# Substitutions in a minibinder against a Bacteroidota DUF1905 protein

The surface this minibinder covered, on a DUF1905 domain-containing protein from Bacteroidota, spanned a β-sheet, neighboring helices rich in basic residues, and the C-terminal tail. All structures and effects here came from computational prediction, and real binding may differ.

Target sequence: MKHSFKAKIYKVGINPCVKVPDAITAKLAVTKGYIPVKGTIQGYFFQQTLCPIKKEEFRLYVNGPMLKGGNIKVGQIANFLIEQDTLERNKNVPLPEAFKKKLEENNLLTEFEQLAPFRQKEICRYLGNLKTEEALAKNMDKMIRVLQGKDSSPLFRMQ

Starting binder: SDDVEEVPSPELAIVIEKMVANGSLYAAFDAGVDESELQVIFRVLLYKFRKLMRKKMNGEELSPKEKILARTYGKMGETLYIILGN

The predicted pose of the binder on its target:
Amino acid sequence: MKHSFKAKIYKVGINPCVKVPDAITAKLAVTKGYIPVKGTIQGYFFQQTLCPIKKEEFRLYVNGPMLKGGNIKVGQIANFLIEQDTLERNKNVPLPEAFKKKLEENNLLTEFEQLAPFRQKEICRYLGNLKTEEALAKNMDKMIRVLQGKDSSPLFRMQ
Amino acid sequence: SDDVEEVPSPELAIVIEKMVANGSLYAAFDAGVDESELQVIFRVLLYKFRKLMRKKMNGEELSPKEKILARTYGKMGETLYIILGN
């Protein structure tokens, strides 16, 4: 079910956002206090999560890619189309060739592929965002050391 | 105690809110946070997780929302542990 609205982009501190009309958010399912949505701003596709303001009001943060892709600026009224996002639809982020080679050289490719799919995607997205070969090499070496050392983490020690 | 909550910048706090809401690191990547900011995020998530675990250790029952939050902090923290080499 898709919902259309217009809203003026304003700032909370330095963060551009819009208030989503209560009539729309009343029709959406709240998950853990938040509302996952997908849609368009000025025709530009986005996936975001509506954040609670107070009581039953929600805001949608408008990040840099949304402003650029929508050709829209803070202070302007933008056209939104949103719907409940019940599935995480991430783009296939390729395993960087250099990282695949490092995993193979260290006999860790199978171990990496046994990680939960979301974790594989997050790691690949992080590596793909690095701007220099030096940063990529440094981060790959760090990840290899952790993968060799075991999968324990401080966050699970008390469970 | 040495249990001191690290306070992120207002902008980073919003990134963390989005991350928790999505159960994923993508909001941090979209915001272009650097490694030092990811380290702050990791410590904030760890503090929040430990606070819930101390409540449980003190004999209190975690609410359904708190149980979900603990799992969410753990999932994201585990991925950050790998990314950061911690």

At the start, the binder's first helix lay against target Tyr34, Thr49, Cys51 and Tyr61. Its second met target Glu122, Arg125 and Tyr126, its third reached the tail, and its fourth ran from target Phe118 to Val146. Each trial altered the current lead, the best design so far, and was compared with it.

## Trial 1: Ser24Tyr, Thr79Leu, Ile83Phe

With Ser24Tyr, Thr79Leu and Ile83Phe, computed binding fell steeply and no reliable pose emerged. In helix 4, binder Thr79 had hydrogen-bonded to target Arg119, which a leucine side chain cannot do, and Ile83 had rested against target Tyr126 and Met143. Extra bulk there or at loop position 24 may also have interfered.

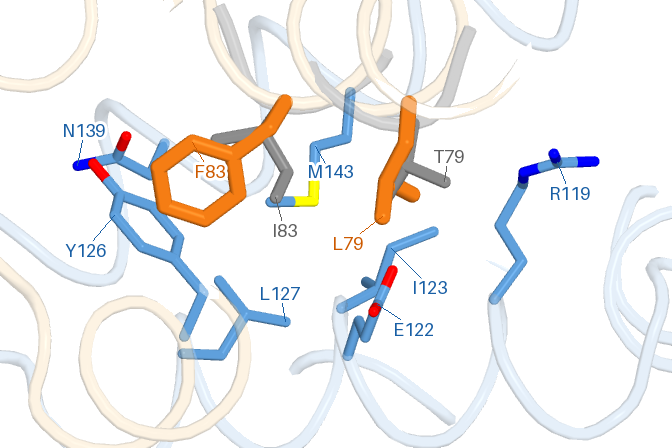
Ile83Phe and Thr79Leu overlaid on the earlier pose near target Arg119, Tyr126 and Met143, with old side chains gray, new ones orange and target residues blue. Each close-up shows one of several predicted models, with close polar atoms joined by dashes; a bond that most other predictions lack is treated as absent in the text.

## Trial 2: Ile14Glu, Glu17Lys, Tyr26Gln

The variant carrying Ile14Glu, Glu17Lys and Tyr26Gln was predicted to bind far worse and could not be placed with confidence. In helix 1, binder Ile14 and Glu17 had touched target Tyr61 and Cys51. Glutamine also removed a helix 2 ring lying against target Asn90, Glu122 and Arg125, one possible cause among the three.

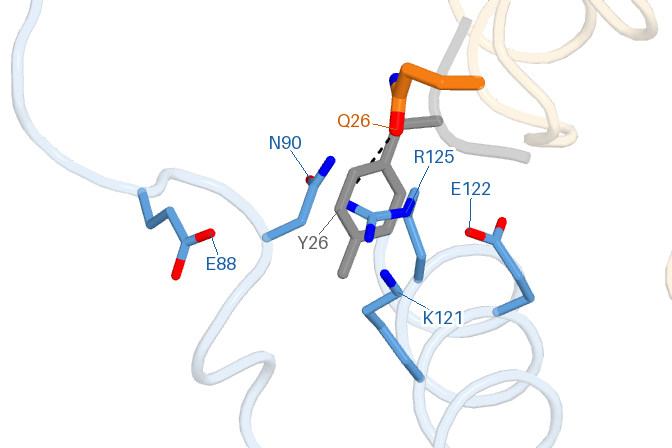
Tyr26Gln with target Asn90, Glu122 and Arg125.

## Trial 3: Lys18Leu, Tyr26Phe

Lys18Leu and Tyr26Phe raised computed binding and became the current lead. Binder Lys18 had lacked a stable partner, whereas leucine settled against target Thr49. Phe26 kept the tyrosine's contacts and added target Lys121. Both changes plausibly improved nonpolar packing, though their contributions were not separated.

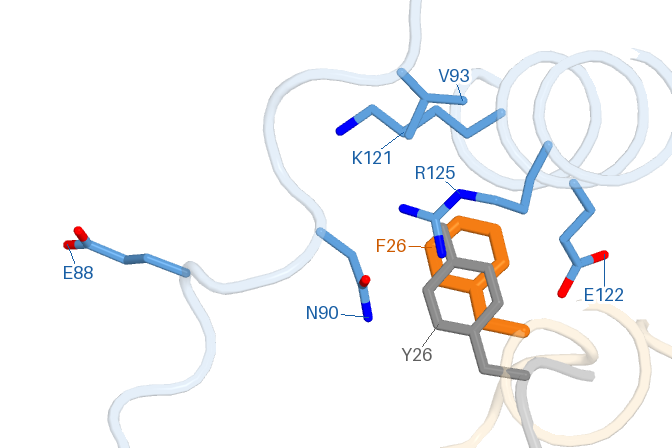
Tyr26Phe with target Asn90, Lys121, Glu122 and Arg125.

## Trial 4: Phe49Ile, Lys75Glu

Computed binding dropped sharply after Phe49Ile and Lys75Glu. Binder Phe49, in helix 3, had lain against target Phe156 and Arg157, and the shorter isoleucine held neither, which may have loosened the tail. Glu75 kept the lysine's contacts with target Phe118 and Arg119, but nearby binder Thr79 lost a hydrogen bond to target Glu122.

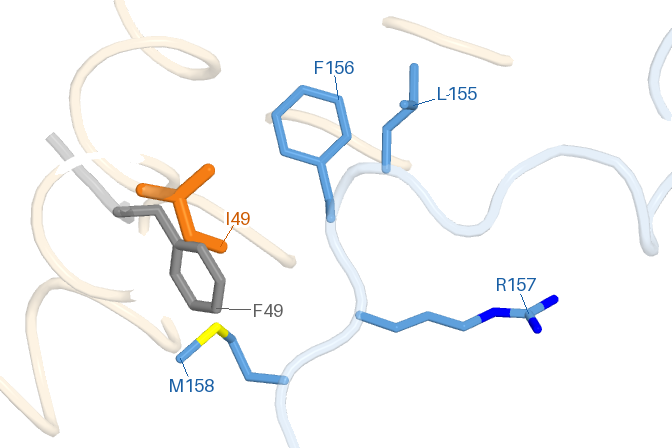
Phe49Ile beside target Phe156 and Arg157.

## Trial 5: Asp30His, Phe49Tyr, Met76Ile

Asp30His, Phe49Tyr and Met76Ile together were predicted to bind much worse. In helix 2, binder Asp30 had formed a salt bridge with target Arg125 and a hydrogen bond with target Asn129; histidine met target Gln47 instead. Tyr49 hydrogen-bonded to the backbone of target Phe156 but lost Arg157, and position 76 stayed without a partner. Helix 1 also lost hydrogen bonds to target Tyr34 and Thr49, suggesting a wider disturbance.

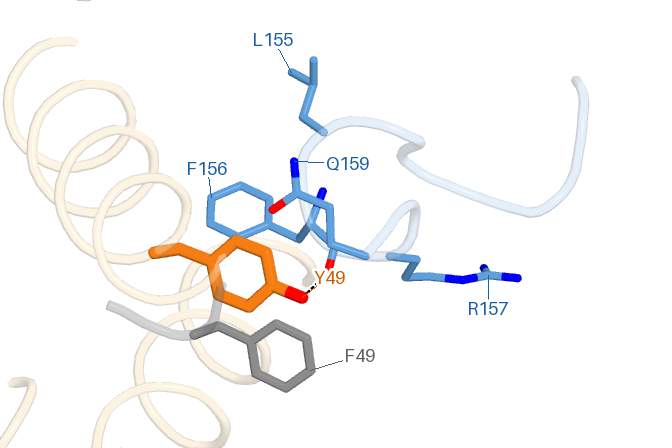
Phe49Tyr beside target Phe156 and Arg157.

## Trial 6: Leu46Lys, Glu78Gln

Computed binding went up with Leu46Lys and Glu78Gln, and both were carried forward. In helix 3, Lys46 kept the leucine's contacts with target Leu155 and Phe156, presumably through its hydrocarbon stem. In helix 4, Gln78 gave up a salt bridge and only grazed its former partner, target Arg119. These contacts did not explain the gain.

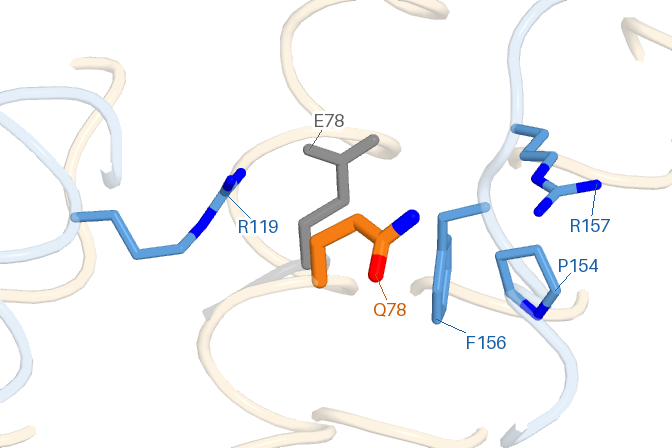
Glu78Gln near target Arg119 and Phe156.

## Trial 7: Ile14Glu, Asn22Glu, Arg71Lys

Combining Ile14Glu, Asn22Glu and Arg71Lys lowered computed binding. Binder Glu14 traded the isoleucine's packing against target Asn15 and Tyr61 for a salt bridge to target Arg59, a hydrogen bond to Tyr61 and contact with Cys51. Glu22 remained marginal. In helix 4, Lys71 lost a faint contact with target Met158, and Ile82 shifted from target Met143 toward Arg119, perhaps offsetting the new bonds.

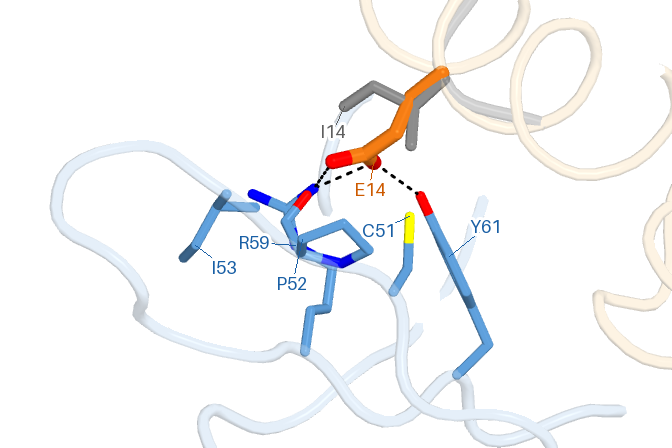
Ile14Glu near target Cys51, Arg59 and Tyr61, with the old binder overlaid on the new pose.

## Trial 8: Ala21Gly, Leu84Ile

The Ala21Gly and Leu84Ile variant was predicted to bind worse. Glycine removed the methyl group resting on target Tyr34 and may have destabilized helix 1. Binder position 84, in helix 4, only brushed target Lys142 with either side chain.

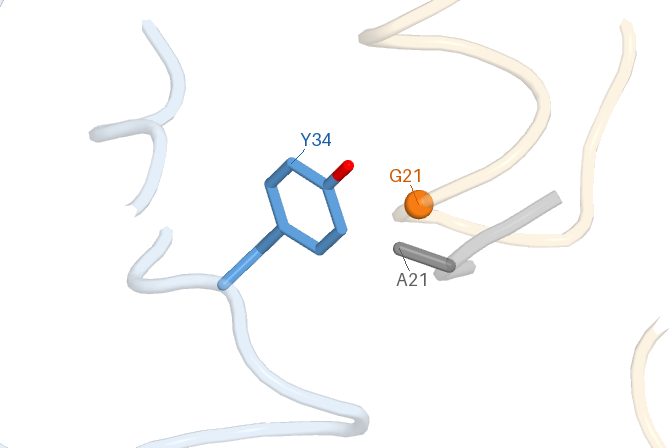
Ala21Gly facing target Tyr34.

## Trial 9: Phe42Trp, Leu84Ile

Pairing Phe42Trp with Leu84Ile also sent computed binding down. The larger ring in helix 3 met target Pro154 instead of Phe156, while binder Lys46, Phe49 and Met53 lost target Phe156, Arg157 and Met158, respectively. Tryptophan may have displaced the tail, although Ile84, still marginal, could have contributed.

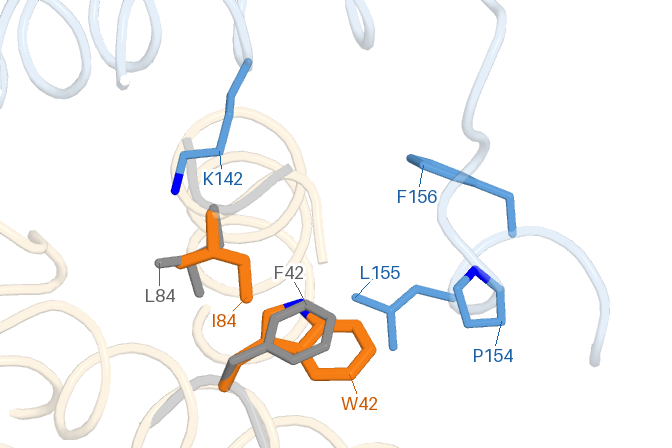
Phe42Trp and Leu84Ile with target Lys142, Pro154 and Phe156.

## Trial 10: Ala21Lys, Asn22Glu, Met76Leu

A large fall in computed binding followed Ala21Lys, Asn22Glu and Met76Leu. Binder Lys21 lost the alanine's contact with target Tyr34, Glu22 skimmed target Lys32 instead of Thr49, and Phe26 lost target Lys121. Position 76 had no lasting target contact before or after, so any effect there was probably indirect.

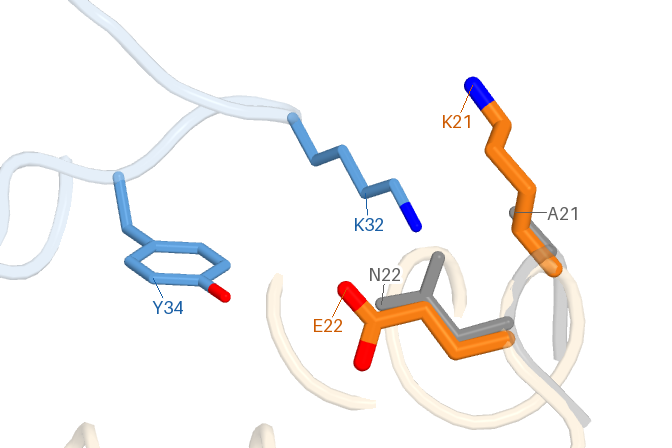
Ala21Lys and Asn22Glu near target Lys32 and Tyr34, with the old binder overlaid on the new pose.

## Trial 11: Gly23Asn, Arg71Gln

Gly23Asn with Arg71Gln was predicted to bind far worse. Binder Asn23 lost a slight contact with target Glu122, and Gln71 grazed target Met158 as arginine had. Such small differences left the drop unexplained, though the loop after helix 1 may have needed glycine's flexibility.

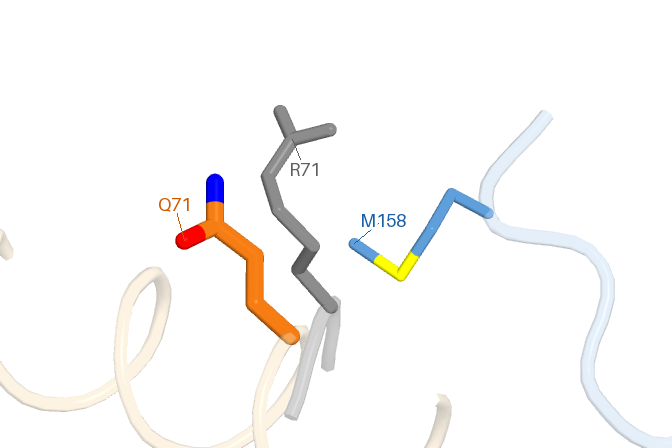
Arg71Gln beside target Met158.

## Trial 12: Glu35Tyr, Leu45Val, Lys56Ser

Glu35Tyr, Leu45Val and Lys56Ser cut computed binding severely and left the pose uncertain. All three replaced contacting residues in helix 3. Binder Glu35 had formed salt bridges with target Lys138 and Lys142, Leu45 had touched target Phe156, and Lys56 had hydrogen-bonded to the backbone of target Gln159.

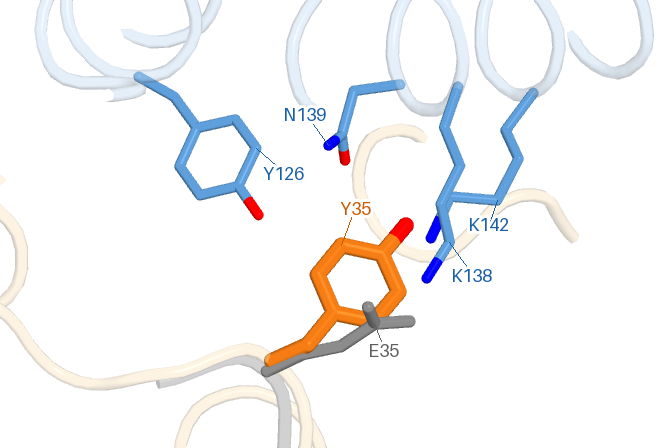
Glu35Tyr overlaid on the earlier pose near target Lys138 and Lys142.

## Trial 13: Ile14Glu, Ala21Lys, Asn22Glu

With Ile14Glu, Ala21Lys and Asn22Glu, computed binding rose, giving a new current lead. Binder Glu14 formed a salt bridge with target Arg59 and touched Ile53, while Val15 took over contact with target Tyr61. Lys21 lay against target Tyr34, as alanine had, and Glu22 joined it there and hydrogen-bonded to target Thr49. Binder Asp30 lost its salt bridge with target Arg125.

All three substitutions had appeared in variants predicted to bind worse. Either they worked as a set, or their earlier companions, such as Arg71Lys and Met76Leu, had been costly.

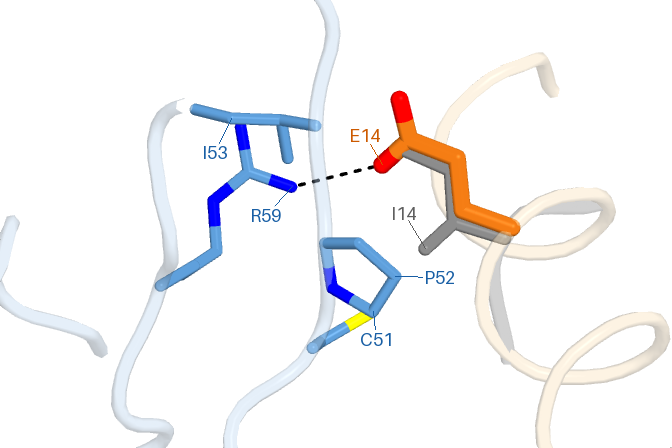
Ile14Glu near target Ile53 and Arg59, with the old binder overlaid on the new pose.

## Trial 14: Phe29Asp, Ile82His

After Phe29Asp and Ile82His, computed binding plunged and no dependable pose was found. Binder Phe29, in helix 2, had covered target Glu122, Arg125 and Tyr126, and Ile82 had nestled against target Ile123 and Met143. Polar replacements probably suited this packing poorly, and aspartate may have repelled target Glu122.

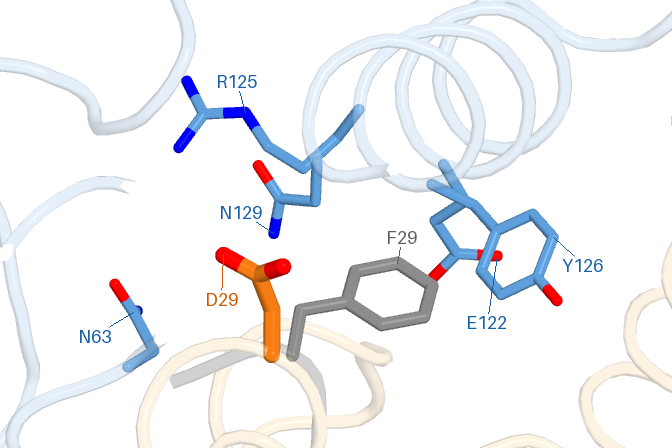
Phe29Asp overlaid on the earlier pose near target Glu122, Arg125 and Tyr126.

## Trial 15: Glu35Arg, Phe42Asp, Gly85Val

Predicted to bind far worse, the Glu35Arg, Phe42Asp and Gly85Val variant also lacked a trustworthy pose. Arginine would have brought positive charge to target Lys138 and Lys142, and aspartate removed the ring contacting target Leu155 and Phe156. Binder Gly85, just past helix 4, had only skirted target Arg145 and Val146.

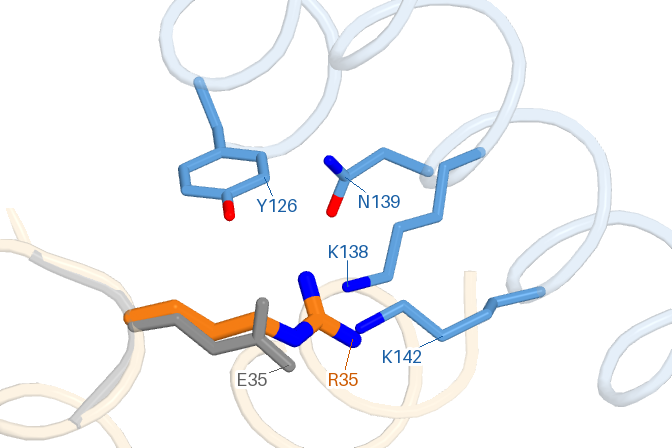
Glu35Arg overlaid on the earlier pose near target Lys138 and Lys142.

## Trial 16: Glu35Gln, Tyr73Phe

Glu35Gln and Tyr73Phe left computed binding about level, and the current lead stayed. Binder Gln35 replaced the salt bridges with hydrogen bonds to target Tyr126, Asn139 and Lys142, suggesting that negative charge was dispensable there. Position 73, in helix 4, remained peripheral to target Phe156, while binder Phe49 and Ala70 lost some tail contacts.

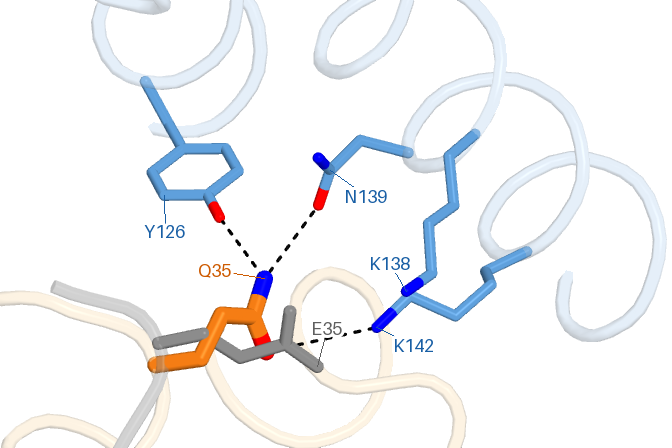
Glu35Gln with target Tyr126, Lys138, Asn139 and Lys142.

## The final design and what the target favors

The best design came from trial 13 and carried Ile14Glu, Lys18Leu, Ala21Lys, Asn22Glu, Tyr26Phe, Leu46Lys and Glu78Gln. It was predicted to bind far better than the start, with a confidently modelled interface.

Final binder: SDDVEEVPSPELAEVIELMVKEGSLFAAFDAGVDESELQVIFRVLKYKFRKLMRKKMNGEELSPKEKILARTYGKMGQTLYIILGN

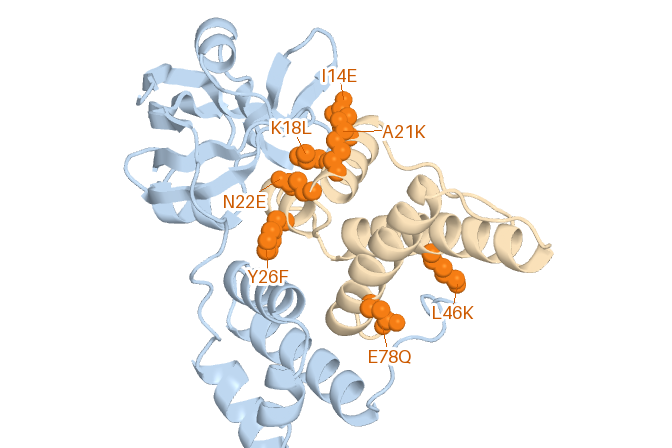
The final complex, with the target pale blue, the binder pale orange and side chains differing from the start as orange spheres.

Although no substitution was tested alone, the predictions favored nonpolar side chains on the target's helices: binder Phe26 and Phe29 around target Glu122 and Arg125, and Ile82 and Ile83 against target Met143. The target's tail was best held by binder Phe42 and Phe49, supported by Leu45 and Lys46. On the sheet side, binder Leu18 was favored, along with Glu14, Lys21 and Glu22 as a set. Binder Thr79 supplied hydrogen bonds, and position 35 accepted glutamate or glutamine opposite target Lys142.

The predictions argued against polar residues at binder positions 29, 42 and 82, resized side chains at 42 and 49, and arginine or tyrosine at 35. Variants altering binder Gly23, Arg71, Met76 or Leu84 also had lower computed binding, so these positions warranted caution despite their scant contact with the target.